The binder covers a broad surface of strands, loops and a stretch of helix, where hydrophobic side chains lie among acidic and basic ones. This surface belongs to the target, [ribosomal protein bS18]-alanine N-acetyltransferase from Nocardioidaceae. All structures and binding outcomes here are computed predictions, not measurements.

Target sequence: MIVRSAGPDDVDAIAGLEVEAFPDDAWTRDYLQVAIEGKMPTVRILVAEEGGVIVGHALVSVVYEIAELQRIAVAADQRRQGIGRGLLEACVELAREEQAERVLLEVREDNAAALPFYDRAGFVEIDRRERYYRDGATGIVLAMDLTDSGATPD

Starting binder sequence: MDIEERFERILEKAYNEFKEVFKDDPEKIEAFEELMELFLEALEKGDFDEVYEIFYKIYDSEELKEIAQFFDTPLMLIFPEYMKKR

The binder is a helical protein of 86 residues that meets the target mainly through helices 1, 3, 4 and 5. Each mutant carries substitutions in the binder and is compared with the template, the best design so far.

Problem: Does Pro74Ala give the binder better predicted affinity than the template has?

Solution: No, much poorer affinity. Pro74, in helix 4, has no steady target contact, yet the mutant cannot be placed on the target with confidence. Contacts do not explain this, though proline's rigid ring may shape the helix for its neighbours.

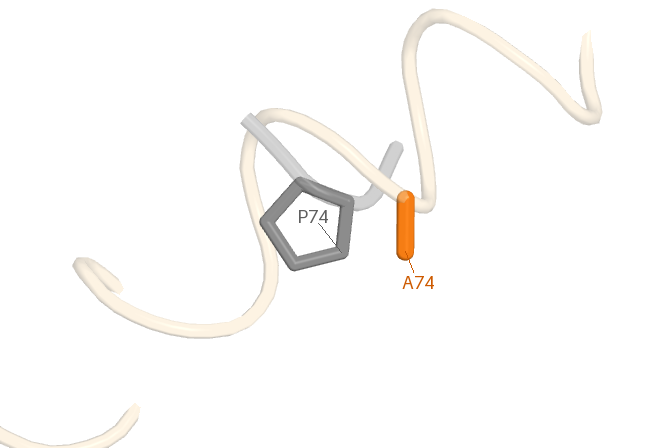
Pro74Ala, with the old side chain gray and the new one orange; target residues, blue in these close-ups, are too distant to be drawn here. Throughout, dashed lines are the polar contacts of just the one model drawn; the discussion ignores those that don't recur across predictions.

Problem: What is the predicted consequence of Gln69Met for binding?

Solution: Greatly reduced binding. Gln69, in helix 4, rests against target Trp27, while the mutant has no reliable binding position. Methionine is similar in length but lacks the amide, so this spot may need a polar tip.

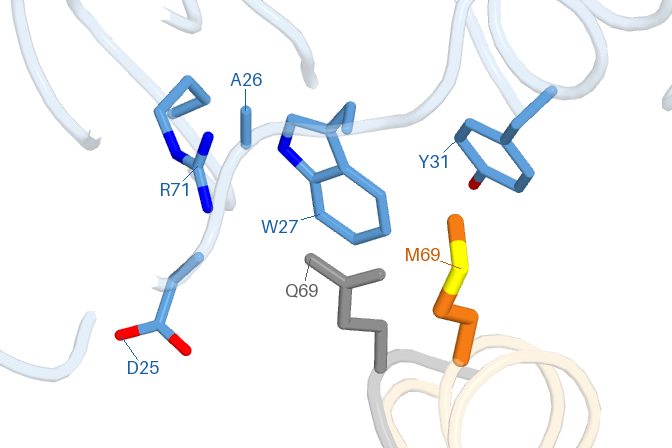
Gln69Met, with target Asp25, Ala26, Trp27 and Tyr31.

Problem: Would Asp60Gln be expected to disrupt binding?

Solution: Yes, predicted binding is weaker. Asp60, in helix 3, only grazes target Arg134, but with glutamine the arrangement of the complex becomes uncertain. A negative charge near that arginine may help even without close contact.

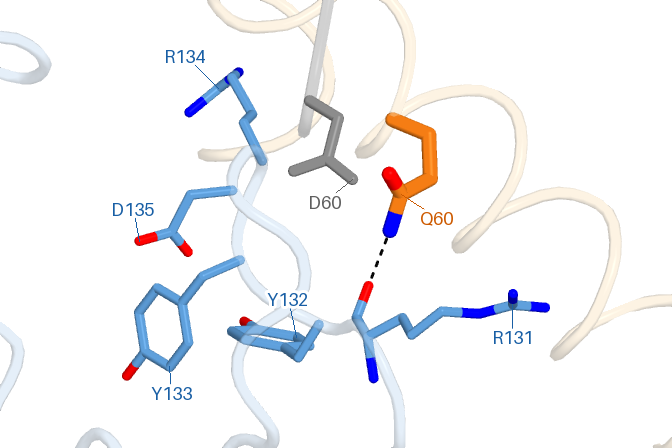
Asp60Gln, with target Tyr132, Tyr133 and Arg134.

Problem: Does Arg9Lys/Leu77Val/Glu81His improve on the template's predicted affinity?

Solution: Yes, affinity is better, and this mutant becomes the template. Lys9, in helix 1, brushes target Tyr64 as arginine did. In helix 4, the smaller Val77 keeps leucine's contact with target Ile66 but loses target Val63, while binder Met76 gains target Leu105. In helix 5, His81 gives up the salt bridge to target Arg102, so that bridge appears dispensable. No single substitution can be credited.

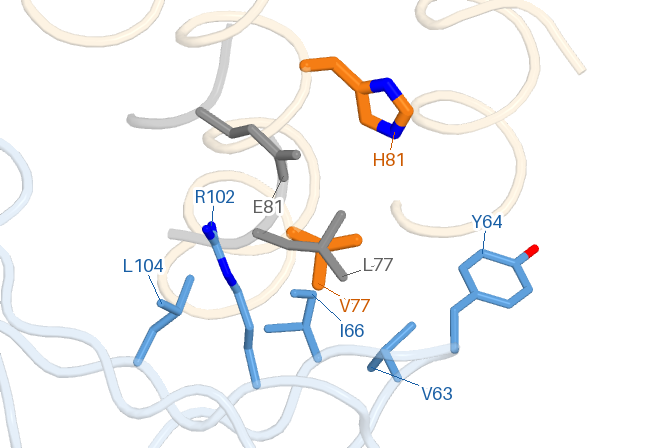
Leu77Val and Glu81His, with target Val63, Ile66 and Arg102.

Problem: How does Tyr56Glu/Asp72His/Thr73Gly affect predicted binding?

Solution: Binding is reduced, and no dependable pose emerges. In the template, Tyr56 of helix 3 lies against target Tyr132. In helix 4, Asp72 skims target Glu68 and Gln70, and Thr73 hydrogen-bonds to both and to target Ser61. Losing the aromatic ring or the threonine hydroxyl could be costly, and glycine may loosen the helix, but the effects cannot be separated.

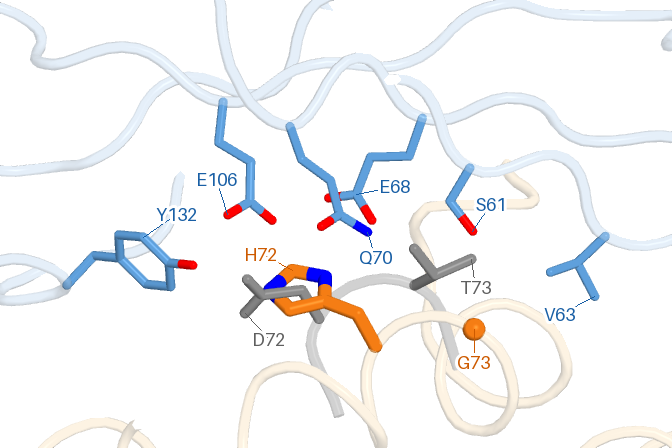
Thr73Gly and Asp72His, with target Ser61, Glu68 and Gln70.

Problem: Would Phe70Trp disrupt binding in the model?

Solution: Yes, severely. Phe70, in helix 4, nestles against target Tyr31 and Met40, whereas the mutant finds no convincing position. The larger indole ring may be hard to accommodate as this template sits on the target.

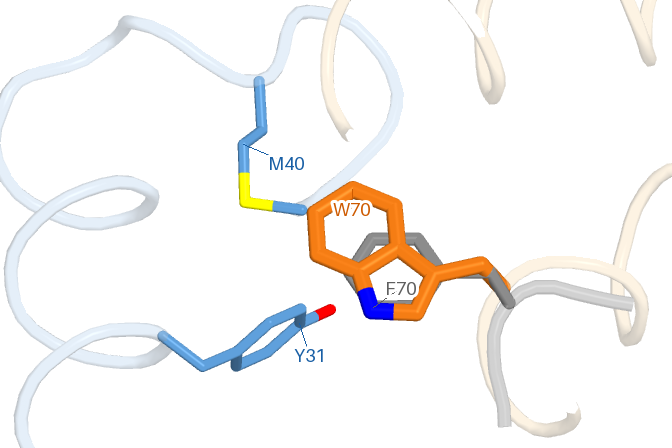
Phe70Trp, laid onto the earlier design's pose, with target Tyr31 and Met40.

Problem: Does Glu20Lys/Phe55Pro/Arg86Glu raise predicted affinity?

Solution: No, affinity is much poorer, and the binder's placement is unresolved. Glu20, in helix 1, lies against target Lys39, and the terminal Arg86 forms a salt bridge with target Asp127, so both reversals could bring like charges together. Phe55 hardly reaches target Tyr132, but proline there could distort helix 3. Any of the three may be responsible.

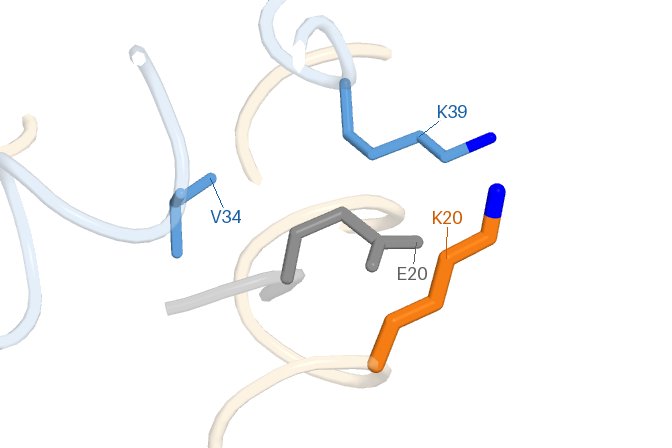
Glu20Lys, with target Val34 and Lys39.

Problem: What does Ile78Gln do to predicted binding?

Solution: It greatly reduces binding. Ile78, at the end of helix 4, has no consistent target partner, so contacts do not explain why the mutant lacks a trustworthy pose. A hydrophobic side chain here may support the binder's own fold.

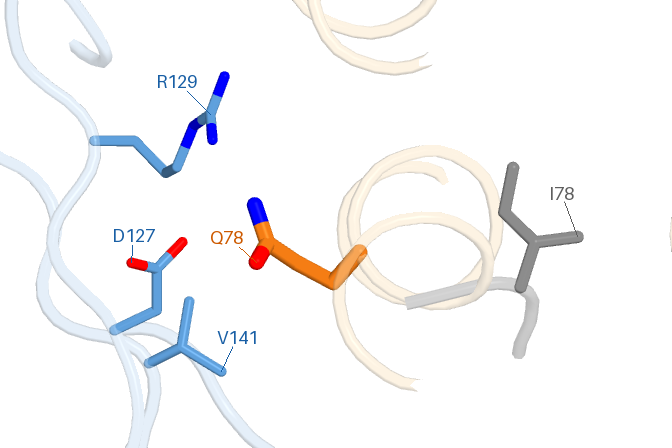
Ile78Gln, laid onto the earlier design's pose, with target Asp127, Arg129 and Val141.

Problem: Would Asp72Lys be expected to disrupt binding?

Solution: No, it enhances predicted binding and gives the new template. Aspartate at this helix 4 position barely meets target Glu68 and Gln70, while lysine lies against Glu68 and forms a salt bridge with it. Exchanging like charges for opposite ones probably explains the gain. Binder Lys65 also gains a salt bridge to target Asp25, although binder Thr73 loses its hydrogen bond to target Ser61.

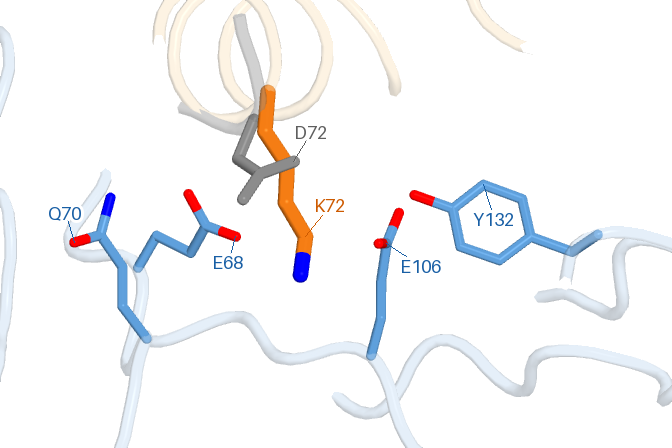
Asp72Lys, with target Glu68, Gln70 and Glu106.

Problem: Does Glu20Phe give better predicted affinity than the template has?

Solution: No, much poorer affinity. Phenylalanine lies against target Lys39 as glutamate did, but neighbouring binder Val21 loses target Tyr31. Both replacements tried at position 20 remove an acid beside a lysine, which suggests that the charge matters even though no salt bridge is seen.

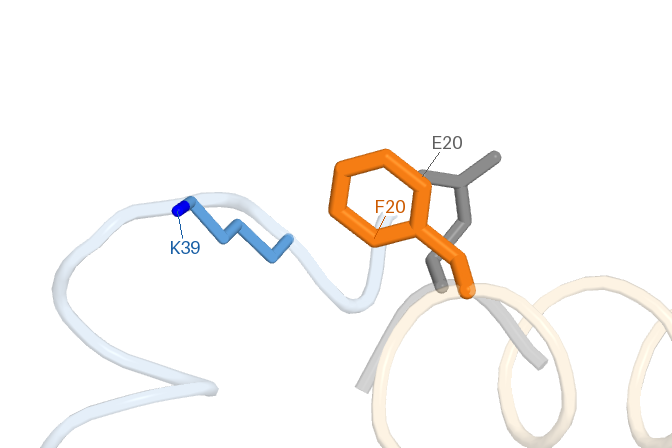
Glu20Phe, with the old binder laid onto the new pose, beside target Lys39.

Problem: What is the predicted consequence of Arg6Pro?

Solution: Greatly reduced binding. Arg6, early in helix 1, leans on target Tyr64 and forms a salt bridge with target Glu65. Proline only grazes the tyrosine and cannot pair with the acid. That loss is a likely cause, and proline may also strain the helix.

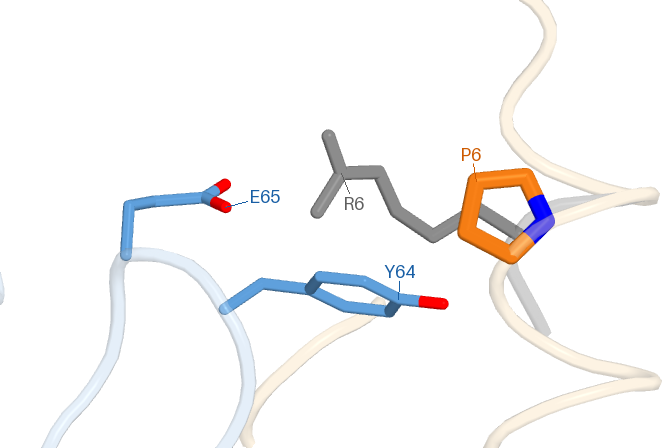
Arg6Pro, with target Tyr64 and Glu65.

Problem: Would Arg6Thr/Ile10Met/Glu62Asp disrupt modelled binding?

Solution: Yes, severely. Thr6 hydrogen-bonds to target Glu65 but loses the salt bridge and the packing on target Tyr64. One turn along helix 1, Met10 keeps isoleucine's contact with target Val63 and trades Tyr64 for target Ile66. Loop position 62 makes no steady contact with either acid. The binder shifts, and losing two contacts with Tyr64 may contribute, though no substitution is isolated.

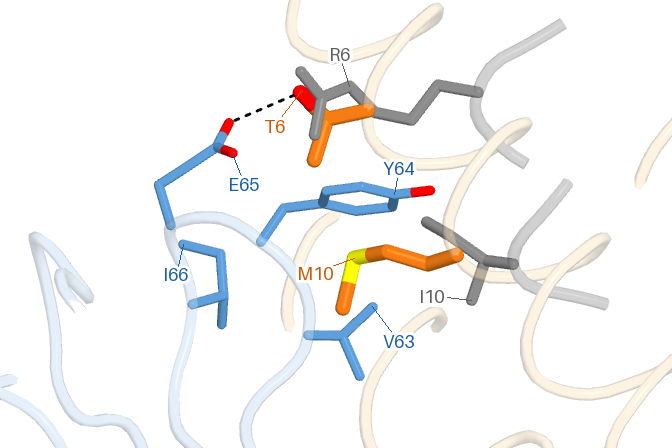
Ile10Met and Arg6Thr, with target Val63, Tyr64, Glu65 and Ile66.

Problem: Does Glu17Lys improve predicted affinity?

Solution: No, affinity is much poorer. Glu17, in helix 1, fits against target Met40, Pro41 and Thr42, hydrogen-bonding to the backbone and side chain of Thr42. The mutant has no credible pose, probably because lysine cannot accept hydrogen bonds and brings positive charge near target Lys39.

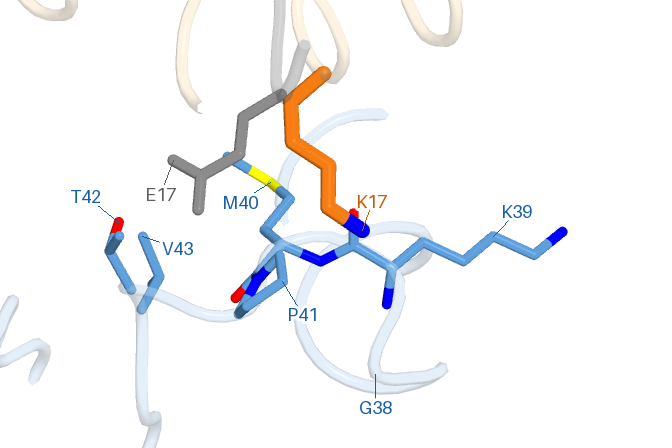
Glu17Lys, laid onto the earlier design's pose, with target Lys39, Met40, Pro41 and Thr42.

Problem: How does Phe55His/Phe70Trp/Phe79His affect predicted binding?

Solution: Binding is greatly enhanced, and this mutant becomes the template. His55 eases away from target Tyr132, against which phenylalanine packed. Trp70 keeps target Tyr31 and Met40 and adds target Val34. In the loop after helix 4, position 79 moves from target Asp127 and Arg129 to the hydrophobic target Leu104 and Val141.

The whole binder shifts, taking its Glu17 from target Pro41 and Thr42 to target Val34 and Lys39. Phe70Trp alone does badly on an earlier template, so its fit may depend on the histidines, on Lys72 or on the new pose. The credit belongs to the combination.

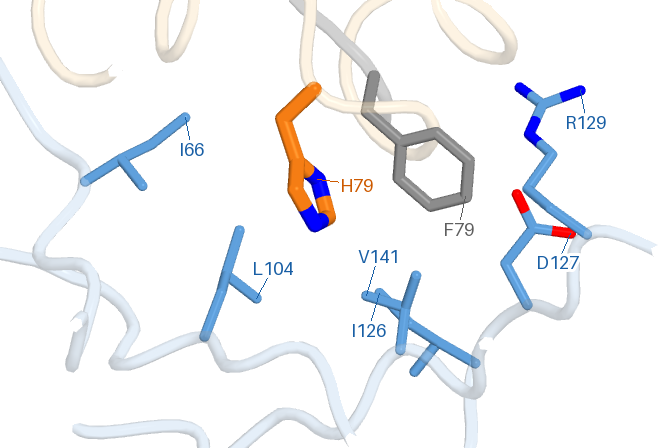
Phe79His, with target Leu104, Asp127, Arg129 and Val141.

Problem: Would Lys13Leu be expected to disrupt binding?

Solution: Yes, predicted binding is weaker. Lys13, in helix 1, touches target Pro41, whereas leucine settles on target Thr42. The binder shifts, its Glu17 returns to the earlier hydrogen bonds with Thr42, and its Glu66 loses target Thr28. The branched, nonpolar side chain may draw helix 1 back toward a less favorable arrangement.

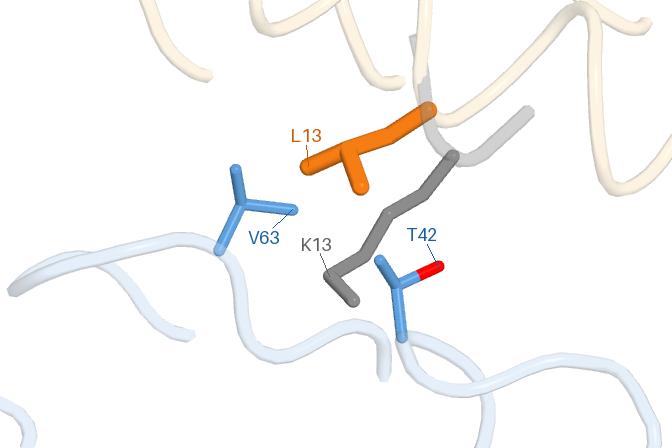
Lys13Leu, with the old binder laid onto the new pose, beside target Thr42 and Val63.

Problem: Does Ile29Met/Gln69Met/His79Tyr give better predicted affinity than the template has?

Solution: No, much poorer affinity. Position 29, in helix 2, has no steady target contact before or after. In this template, Gln69 hydrogen-bonds to target Ala26 and Thr28 and packs on target Trp27, Thr28 and Tyr31; methionine keeps only Trp27. Tyr79 leaves target Leu104 for target Asp127 and Arg129, and the pose shifts. The lost amide is a plausible cause, since Gln69Met also fares badly alone.

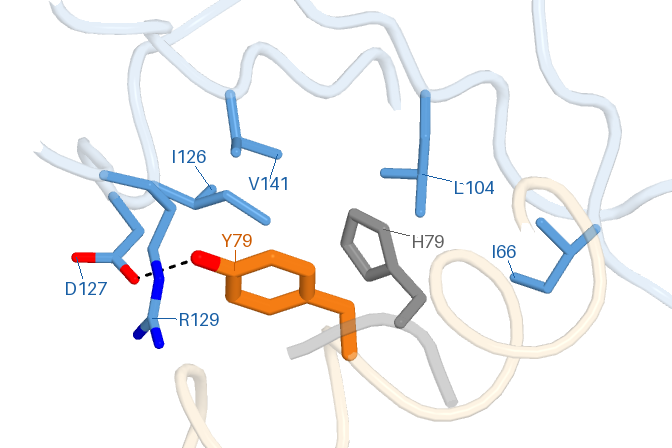
His79Tyr, with target Leu104, Asp127, Arg129 and Val141.

Problem: What is the predicted consequence of Gln69Met/Thr73Gly/His79Tyr?

Solution: Greatly reduced binding. Met69 touches target Trp27 and Tyr31 but again lacks glutamine's hydrogen bonds. Gly73 gives up threonine's bonds to target Ser61 and Gln70 and its packing on target Val43. Tyr79 now hydrogen-bonds to target Glu68 and packs on target Ile66 and Leu104. These new contacts apparently cannot offset the losses along helix 4, though tyrosine's own effect is unknown.

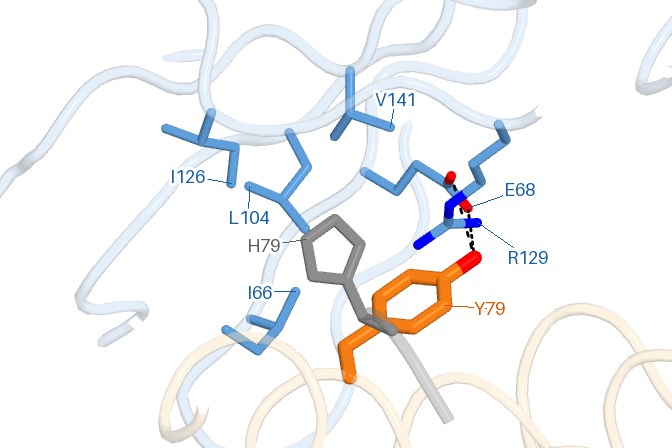
His79Tyr, with target Ile66, Glu68, Leu104 and Val141.

Problem: Would Arg6Lys/Tyr52Phe/Tyr82Asn disrupt binding in the model?

Solution: Yes, severely. Lys6 keeps the salt bridge to target Glu65 but loses target Tyr64. Phe52, in helix 3, stays on target Arg129 and adds target Tyr132. In helix 5, Asn82 loses both tyrosine's hydrogen bond to Glu65 and its packing on target Ile66. The pose shifts, and the weakened hold on this target loop may be the cause, although the three effects are not separated.

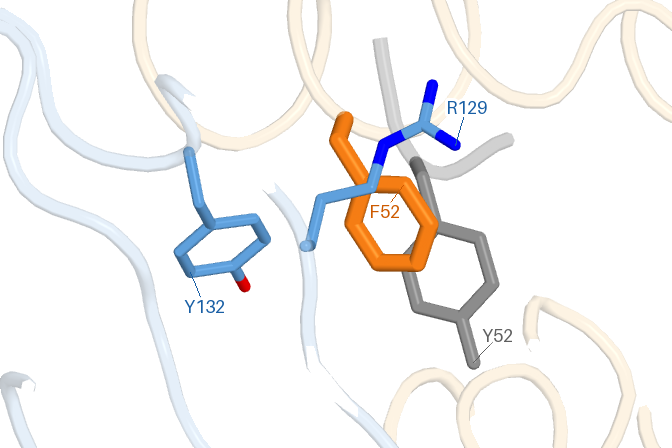
Tyr52Phe, with target Arg129 and Tyr132.

The best design overall carries Arg9Lys/Phe55His/Phe70Trp/Asp72Lys/Leu77Val/Phe79His/Glu81His. It is predicted to bind far better than the starting binder, and its interface is modelled with confidence.

Final binder sequence: MDIEERFEKILEKAYNEFKEVFKDDPEKIEAFEELMELFLEALEKGDFDEVYEIHYKIYDSEELKEIAQWFKTPLMVIHPHYMKKR

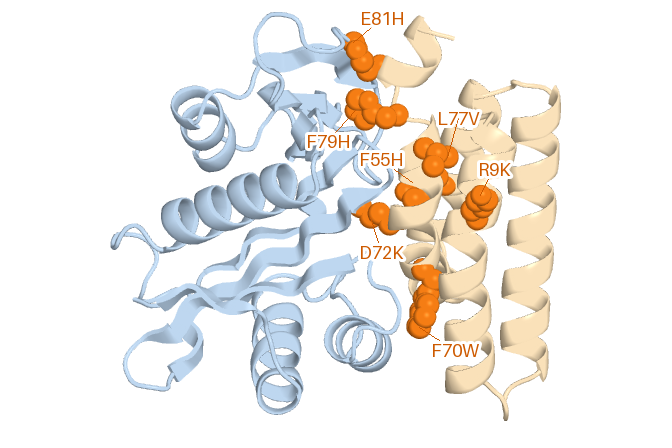
The whole final complex, with the target pale blue, the binder pale orange and the side chains that differ from the start as orange spheres.

For this target, the predictions favor a helix 4 that mixes polar and hydrophobic side chains. Binder position 69 needs an amide for target Ala26 and Thr28, and position 73 appears to suit a small hydroxyl for target Ser61 and Gln70. Met76 supplies hydrophobic packing across target Val63 and Ile66. Lysine is preferred to aspartate at binder position 72, although in the final pose it lies on target Trp27 and Gln70 without its earlier salt bridge. Binder Trp70, against target Tyr31, Val34 and Met40, is favored only in the company of His55 and His79.

Around this centre, the predictions favor binder Arg6, Ile10 and Tyr82 on the target stretch from Val63 to Ile66, and binder Tyr52 and Tyr56 on the target loop from Arg129 to Arg134, though among these only position 6 is tested alone. They also favor acids at binder positions 17 and 20, near target Lys39, and at 60, which finally forms a salt bridge with target Arg134. They argue against removing those charges, replacing binder Lys13 with leucine, stripping hydrogen-bonding groups from helix 4, or treating binder Pro74 and Ile78 as free to change because they lack target contacts.